# Mutations at the interface of a minibinder with a zinc/iron-chelating domain-containing protein

The starting design was an 87-residue minibinder that paired one β-strand with a strand of its target, a zinc/iron-chelating domain-containing protein, and set a turn against a cysteine-rich target loop. All structures and changes in binding described here were computed, and none was measured.

Target sequence: MASLLQAGRCRRLSSAPWFKDGLAFTCTKCGNCCSGRAGSVRFNDDEAATMAAKMNTTVSVFLEKYTRRQGRGNLSFYQLKEVRKNKDDGFDCIFLDRKKIRGKATCSLYEARPTQCRTWPFWPETLESKATWNKTKETCPGINKGPNKSVDEVQAQMDATRAWRRSLELRAPRKRPARATARLADDEQ

Starting binder sequence: MDDDDPEEVLVRVFDILREALRYAEREGLRIVRRRRDDDDPIIFRGERRRRDDDGEEYEVDIKAYLYRMRHPHGAFYELSINYYRRD

Predicted starting complex, target first:
Amino acid sequence: MASLLQAGRCRRLSSAPWFKDGLAFTCTKCGNCCSGRAGSVRFNDDEAATMAAKMNTTVSVFLEKYTRRQGRGNLSFYQLKEVRKNKDDGFDCIFLDRKKIRGKATCSLYEARPTQCRTWPFWPETLESKATWNKTKETCPGINKGPNKSVDEVQAQMDATRAWRRSLELRAPRKRPARATARLADDEQ
Amino acid sequence: MDDDDPEEVLVRVFDILREALRYAEREGLRIVRRRRDDDDPIIFRGERRRRDDDGEEYEVDIKAYLYRMRHPHGAFYELSINYYRRD
């Protein structure tokens, strides 16, 4: 009866989400999610390893060539590099490929995308209501097209996005001795 | 200066701007940059009292940044709270 517990997620749903019948979506390779204003595609260590493996390189080389470090010390984080399209059109993710397929813009790391990119468009903010979902069509032409994703698939993507966003949270003391502690010791000799 | 050497950093993440603003208010943070472009962070300040390892009280200045973590299609919010010992 262990399989009933795995399948019993329906018994915990006391109120169905507005997307209870699922949502249609397909990527039309428009490139809009990977271009625009300067952005921040963040990733964790596991995602860096996955992308590096897809590129047939080490994590160290991947970080050097395809990412930029932001922040300071233990606050630093990595984000994917961007390429300026031109001064008025903003930026492309370094992995956006506009040449491989005529008239299309595709991610060269599609199968290895970090969670931020992989779960689009099934984010908490796009799924807030039917209205917010339909408004997303203005930027993502694949909304409401292609195969229907079940409510469980949609929920799983939204939950993965939330878990990933929570994984960006941290509490970090400085690794160096506190200045106050060192200064206090000097003053008391 | 202050951004070189915080004694603690706390990063919180929110799906909605209003949730982030409510959290900051509950933490006693006040907005010091009110006007912002879409891409500029909201900047907060605050103050706390803390004790060092010897039990001596000292003051802590807080500078926090609320970033809109943008993707061309949507956003979420990252609040970076930096605690600086005041000498």

In strand 1 of the binder, Glu7, Val9 and Val11 formed backbone hydrogen bonds with target Arg174, Ala172 and Leu170, respectively. In the following loop, Asp15 formed salt bridges with target Arg162 and Arg165. Around the turn between strands 4 and 5, His71 and His73 lay against target Cys33, while Phe76 in strand 5 rested on a target helix.

Each mutant was made from, and compared with, the best design at that point, called the parent sequence. Target residues are identified as such throughout, and all others belong to the binder.

## Strands 1, 4 and 5

The mutation Leu10Arg replaced a strand 1 leucine that lay against target Arg171. This variant was predicted to bind the target worse and was set aside. It could not be placed reliably on the target, but exchanging a nonpolar contact for a positive charge beside an arginine probably introduced repulsion.

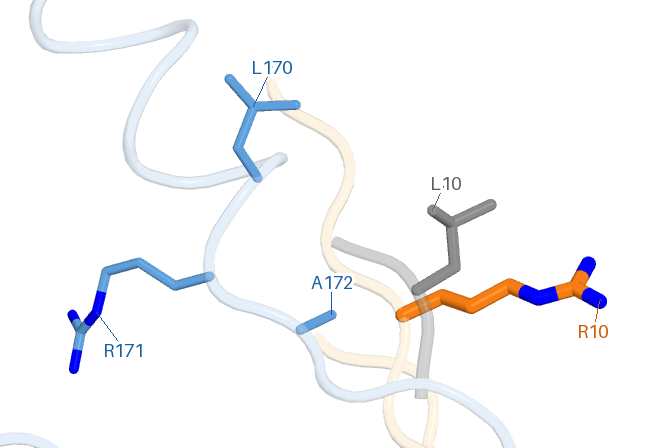
Leu10Arg is shown with target Leu170, Arg171 and Ala172, with the old side chain in gray, the new one in orange and target residues in blue. Each close-up shows one of several predicted models, with close polar atoms joined by dashes; the text follows the consensus of the predictions, so the two can differ.

Glu78Asp shortened the strand 5 residue that formed a salt bridge with target Arg42. Introducing it into the binder decreased its predicted affinity, so glutamate was retained. The mutant's binding geometry was uncertain. Aspartate carries the same charge with one less methylene group, which suggested that reach mattered here as well as charge.

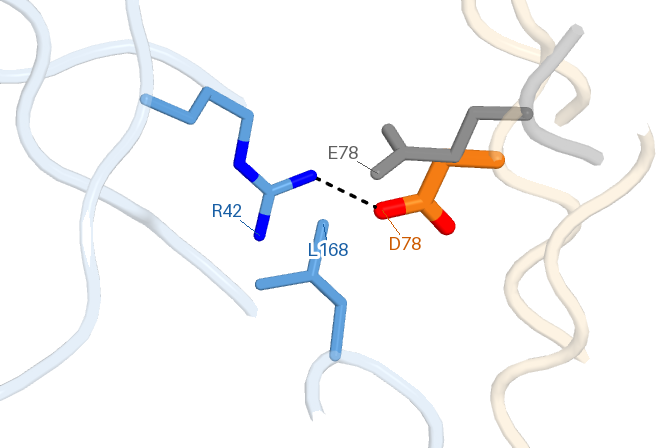
Glu78Asp is shown with target Arg42 and Leu168.

Phe76Trp enlarged the strand 5 aromatic residue that contacted target Trp164, Arg165 and Leu168. The sequence containing it was predicted to bind more tightly and became the parent sequence. Tryptophan kept these contacts and also reached target Arg42, so its larger ring probably filled the site more completely. Elsewhere, Tyr67 and Met69 met target Arg72 and His71 met target Gln116, although His71 lost its hydrogen bond to target Cys33 and Pro72 its packing against target Ser35.

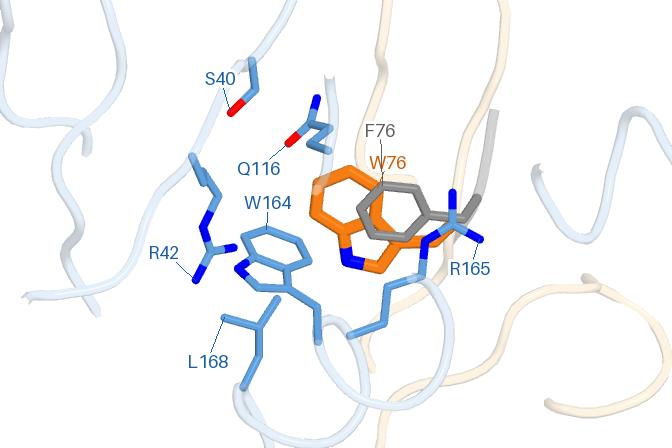
Phe76Trp is shown with target Arg42, Gln116, Trp164, Arg165 and Leu168.

The next mutant combined Arg12Lys in strand 1 with Tyr67Phe in strand 4. Arg12 had formed a salt bridge with target Glu169, and Tyr67 had leaned on target Arg72. According to the structural model, the pair left binding essentially unaffected, and it was not adopted. Lys12 preserved the salt bridge, presumably because it preserved the charge. Phe67 had no persistent partner and Met69 left target Arg72, while Pro72 regained target Ser35.

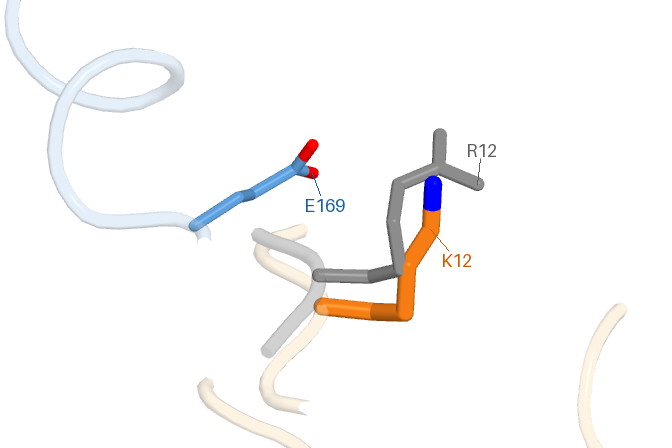
Arg12Lys is shown with target Glu169.

## Helix 1 and the region around the turn

Arg18Leu in helix 1 was paired with Gly74Tyr at the start of strand 5. Arg18 had formed a salt bridge with target Glu128, whereas Gly74 only grazed target Trp123 and Glu125. Predicted binding went down sharply, and the parent sequence was kept. No dependable model of the complex emerged. Loss of the charge pair, crowding by tyrosine, or both could have been responsible.

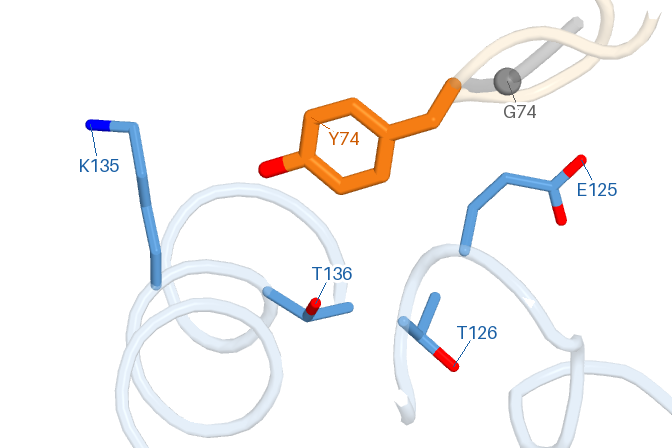
Gly74Tyr is shown with target Glu125, Thr126, Lys135 and Thr136.

Pro72His altered the turn itself, where proline made only marginal contact with target Ser35, Arg37 and Gly39. For this binder, the mutation helped predicted binding, and it was carried forward. His72 packed against target Cys34 and Ser35 and hydrogen-bonded to the backbone of target Ser35 and Arg37. Exposed loop backbone offers polar partners that a proline side chain cannot use, which probably explained the gain. His71 also reached target Val41, although His73 stopped packing against target Asn32 and Arg50 came near the similarly charged target Arg171.

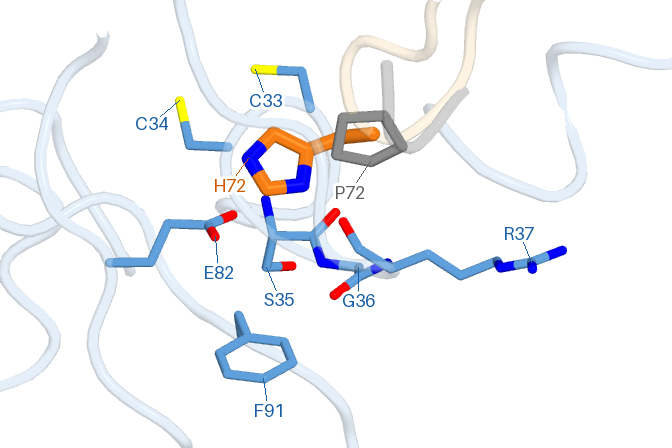
Pro72His is shown with target Cys33, Cys34, Ser35, Gly36 and Arg37.

Arg18Met and Met69Lys together replaced the salt-bridge partner of target Glu128 and a strand 4 methionine that touched target Arg72. This variant was expected to bind worse and was discarded. Met18 made no lasting contact, Lys69 sat close to the positive charge of target Arg42, and Tyr67 left target Arg72, though Val9 gained contact with target Leu75. Both the lost attraction and the new repulsion were plausible causes, and they could not be separated.

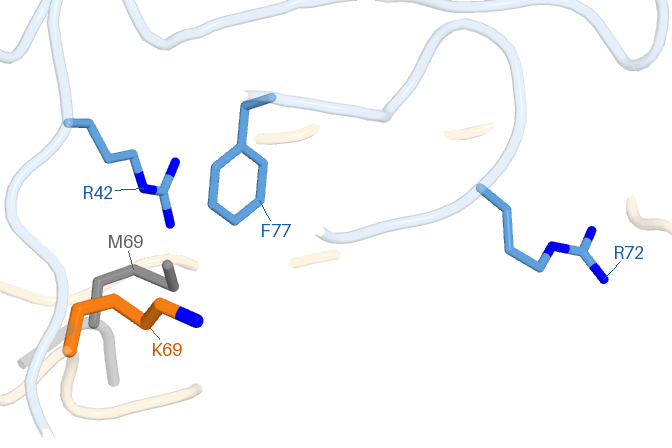
Met69Lys is shown with target Arg42, Arg72 and Phe77.

## Strand 1, its flanking loops and the start of strand 5

Asp15Glu lengthened the loop residue that rested on target Pro124 and paired with target Arg162 and Arg165. Introducing it greatly decreased the computed affinity, and aspartate stayed. The mutant had no well-defined position on the target. Because the charge was unchanged, the site appeared to require a carboxylate at a particular distance from the backbone.

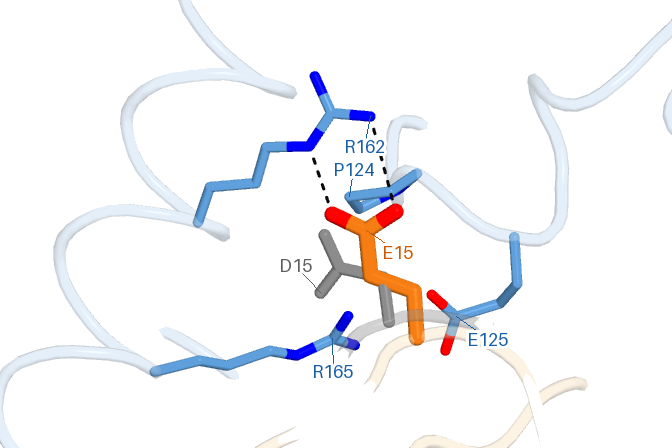
Asp15Glu is shown with target Pro124, Glu125, Arg162 and Arg165.

Asp15Leu replaced the same arginine-bound aspartate with a nonpolar residue of similar shape. The sequence containing it was predicted to bind far more loosely and was dropped. Its placement was likewise unresolved. Leucine cannot form salt bridges, so the two mutants together implied that both charge and length mattered.

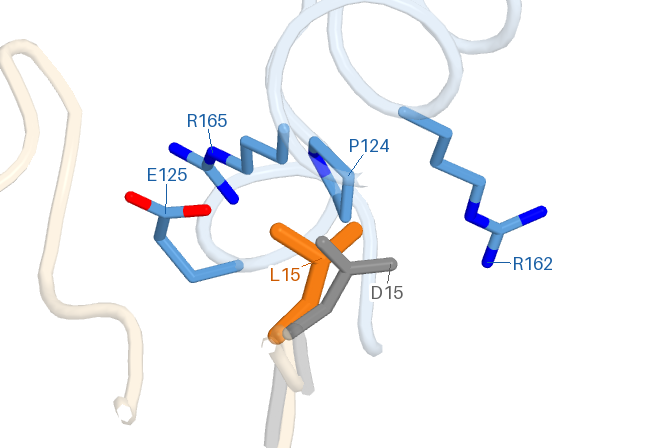
Asp15Leu is shown laid onto the pose of the parent sequence, with target Pro124, Glu125, Arg162 and Arg165.

Val11Phe changed a strand 1 valine that packed against target Leu75 and Leu170. According to the structural model, it strongly decreased binding, so valine was retained. Phe11 kept those contacts and the backbone hydrogen bond, and also touched target Arg72, Leu168 and Glu169, while Glu8 stopped packing against target Arg171. The ring may have been too bulky for the paired strands to sit comfortably, despite its wider contacts.

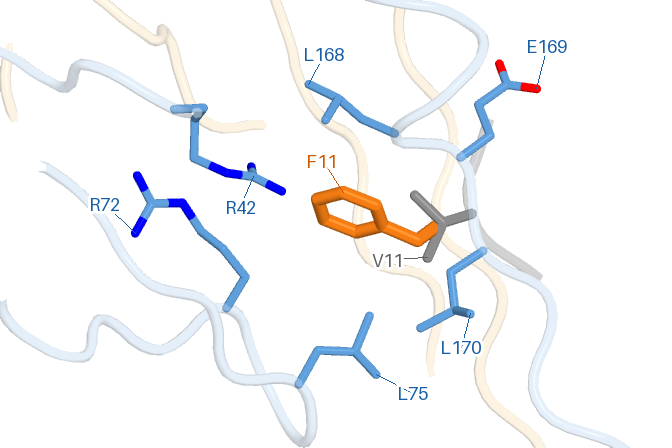
Val11Phe is shown with target Arg72, Leu75, Leu168, Glu169 and Leu170.

Gly74Pro replaced the glycine that lightly brushed target Trp123 and Glu125. Modelled binding fell steeply, and the parent sequence was unchanged. Pro74 contacted target Trp120, Glu125 and Thr126, and the binder shifted. Asp39 took over from Asp38 in a salt bridge with target Arg37, and Tyr67 and Met69 left target Arg72. Proline's ring and restricted backbone probably did not suit the exit from the turn.

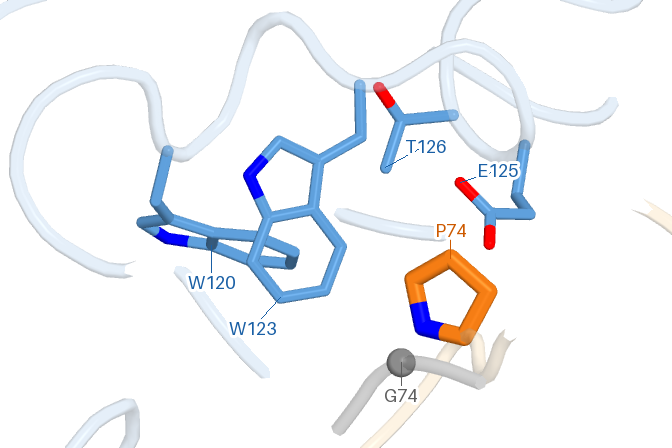
Gly74Pro is shown with target Trp120, Trp123, Glu125 and Thr126.

Arg12Asn altered a strand 1 arginine that, in this parent sequence, only skimmed target Glu169. For this binder, the mutation severely hindered predicted binding and was rejected. Asn12 made similarly faint contact, while Glu8 lost its packing against target Arg171 and Arg50 moved away from that residue. These small changes did not explain so large an effect.

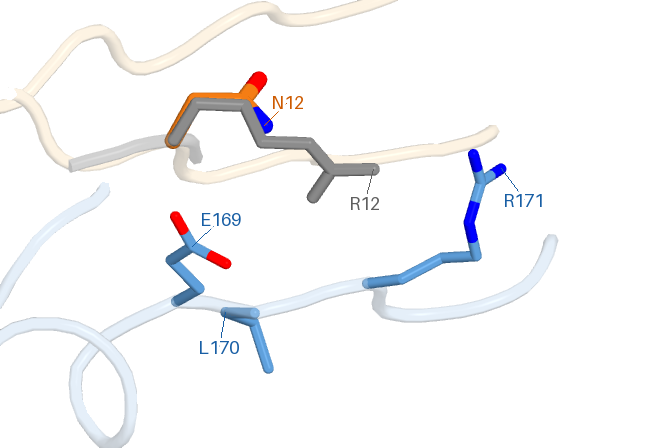
Arg12Asn is shown with target Glu169, Leu170 and Arg171.

Asp5Phe changed a residue in the N-terminal loop that now formed a salt bridge with target Lys175. The variant was predicted to bind about as well as the parent sequence and was not taken forward. Phe5 lay against target Arg176 instead, suggesting that this peripheral position could trade one kind of contact for another at little cost.

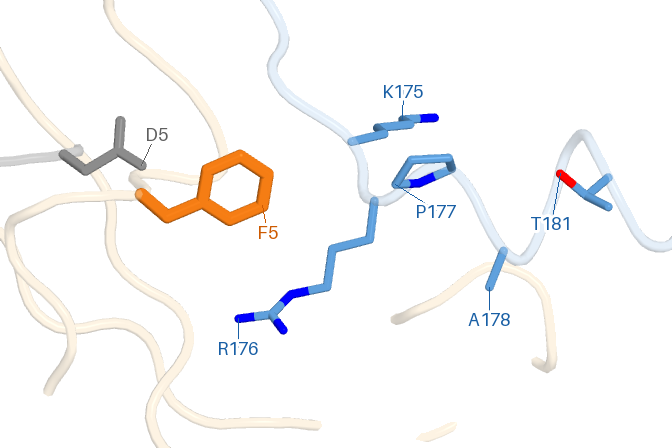
Asp5Phe is shown with target Lys175, Arg176, Pro177, Ala178 and Thr181.

Val11Leu lengthened the side chain that met target Leu75 and Leu170. Introducing it decreased the predicted affinity, and valine again remained. Leu11 kept the same partners, and Val9 and Tyr67 gained contacts with target Leu75 and Gly73, respectively. However, His71 lost target Val41 and Trp76 lost target Trp164. Taken with Val11Phe, this suggested a preference for a compact, β-branched residue, with a penalty that grew with size.

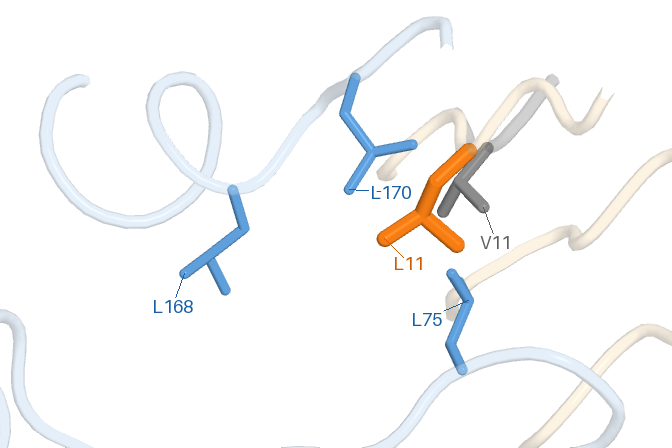
Val11Leu is shown with target Leu75, Leu168 and Leu170.

## Positions bordering the paired strands and the target helices

Val9Leu was combined with Gly74Phe. Val9 had hydrogen-bonded through its backbone to target Ala172, and Gly74 had scarcely reached target Trp123 and Glu125. The sequence containing both was predicted to bind much more loosely and was set aside. Leu9 added contact with target Leu75, and Phe74 with target Trp123. Around the turn, however, His71 lost target Gln116, His73 lost its packing against target Cys33, and Ala75 lost its hydrogen bond to target Glu125. The location of these losses hinted at crowding by Phe74, although this mutant did not isolate it.

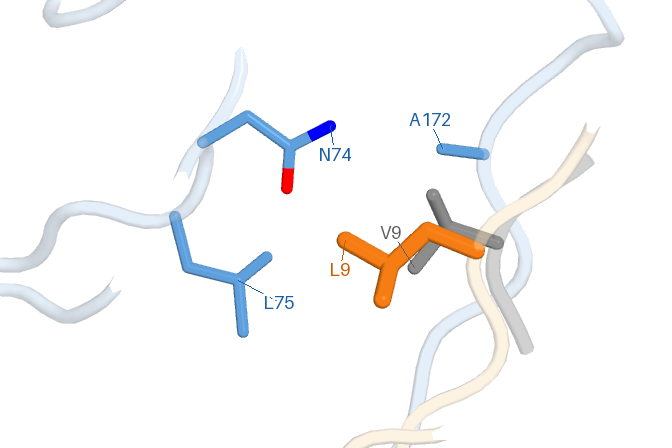
Val9Leu is shown with target Asn74, Leu75 and Ala172.

Tyr58Phe removed the hydroxyl from a strand 4 tyrosine that hydrogen-bonded to target Arg174. According to the structural model, binding was about the same, and tyrosine was kept. Phe58 had no consistent contact with the target, so the hydrogen bond had probably contributed little, as is common where water can substitute.

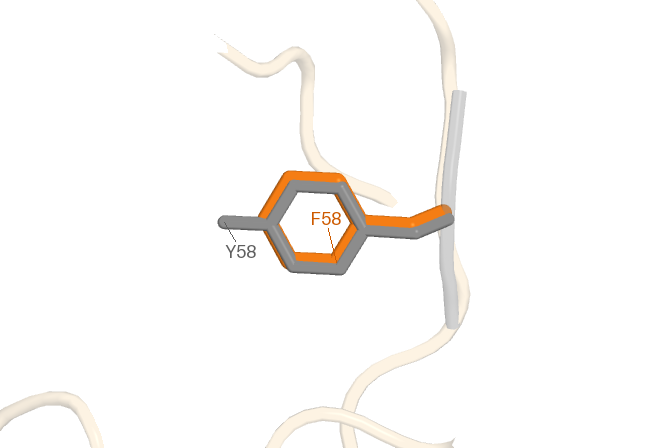
Tyr58Phe is shown with the old binder laid onto the new pose and no target residue close enough to be drawn.

Val9Leu was next combined with Ile16Tyr. Val9 had paired with the backbone of target Ala172, and Ile16, in the loop before helix 1, had touched target Glu128. Predicted binding went up, and this mutant became the parent sequence. Leu9 kept the backbone pairing and packed against target Leu75 and Leu170. Tyr16 lay against target Pro124 and Glu128 and hydrogen-bonded to the backbone of that proline. Better nonpolar packing and the new hydrogen bond may both have helped, but neither mutation was tested alone.

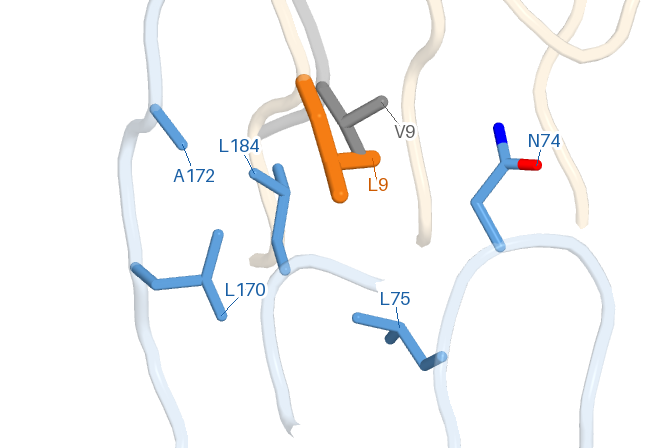
Val9Leu is shown with target Asn74, Leu75, Leu170, Ala172 and Leu184.

Gly74Phe was then made on its own, at the glycine that still made only glancing contact with target Trp123 and Glu125. For this binder, it hindered predicted binding and was not retained. Phe74 contacted target Trp120, Glu125, Thr126 and Thr136. Meanwhile, His72 moved from target Cys34 and Ser35 to target Cys33 and Trp120, and Met69 lost target Phe77. A large side chain here appeared to gain its own contacts by displacing the neighbouring turn.

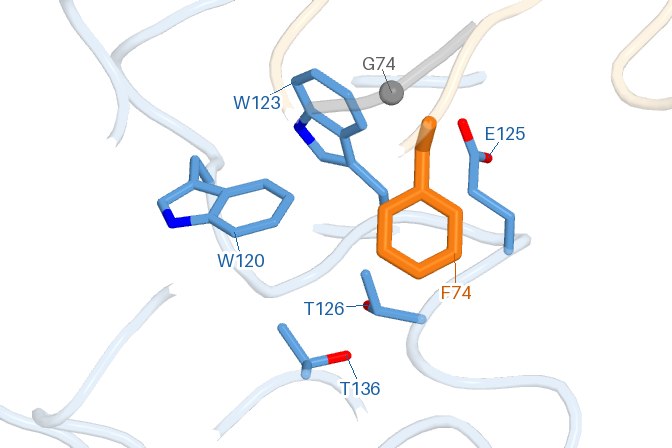
Gly74Phe is shown with target Trp120, Trp123, Glu125, Thr126 and Thr136.

## The interface as a whole

The best design carried Val9Leu, Ile16Tyr, Pro72His and Phe76Trp. It was predicted to bind far better than the starting design, and its interface was modelled with confidence.

Final binder sequence: MDDDDPEELLVRVFDYLREALRYAEREGLRIVRRRRDDDDPIIFRGERRRRDDDGEEYEVDIKAYLYRMRHHHGAWYELSINYYRRD

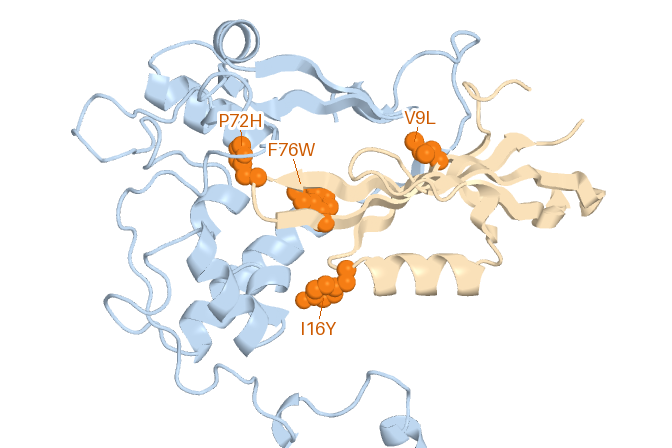
The final complex is shown with the target in pale blue, the binder in pale orange and the side chains that differ from the start as orange spheres.

The predictions favored a binder whose first strand paired with target residues 170 to 174, with a compact valine at position 11 and leucine rather than arginine at position 10. Position 12 appeared to need a long, positive side chain, since lysine was tolerated in a double mutant and asparagine was not tolerated. The target's arginines called for acids of the appropriate length: aspartate at position 15 for target Arg162 and Arg165, and glutamate at position 78 for target Arg42.

The predictions also favored a broad tryptophan ring at position 76 against the target helix, a hydrogen-bonding histidine at position 72 against the cysteine-rich loop, and, as a pair, leucine at position 9 and tyrosine at position 16. Positions 5 and 58 were indifferent to the mutations tried. The changes to avoid were enlarging Val11, altering the length or charge of Asp15, shortening Glu78, and replacing Gly74 with an aromatic residue or proline. On the weaker evidence of double mutants, the predictions also favored keeping Arg18 opposite target Glu128 and keeping positive charge at position 69 away from target Arg42.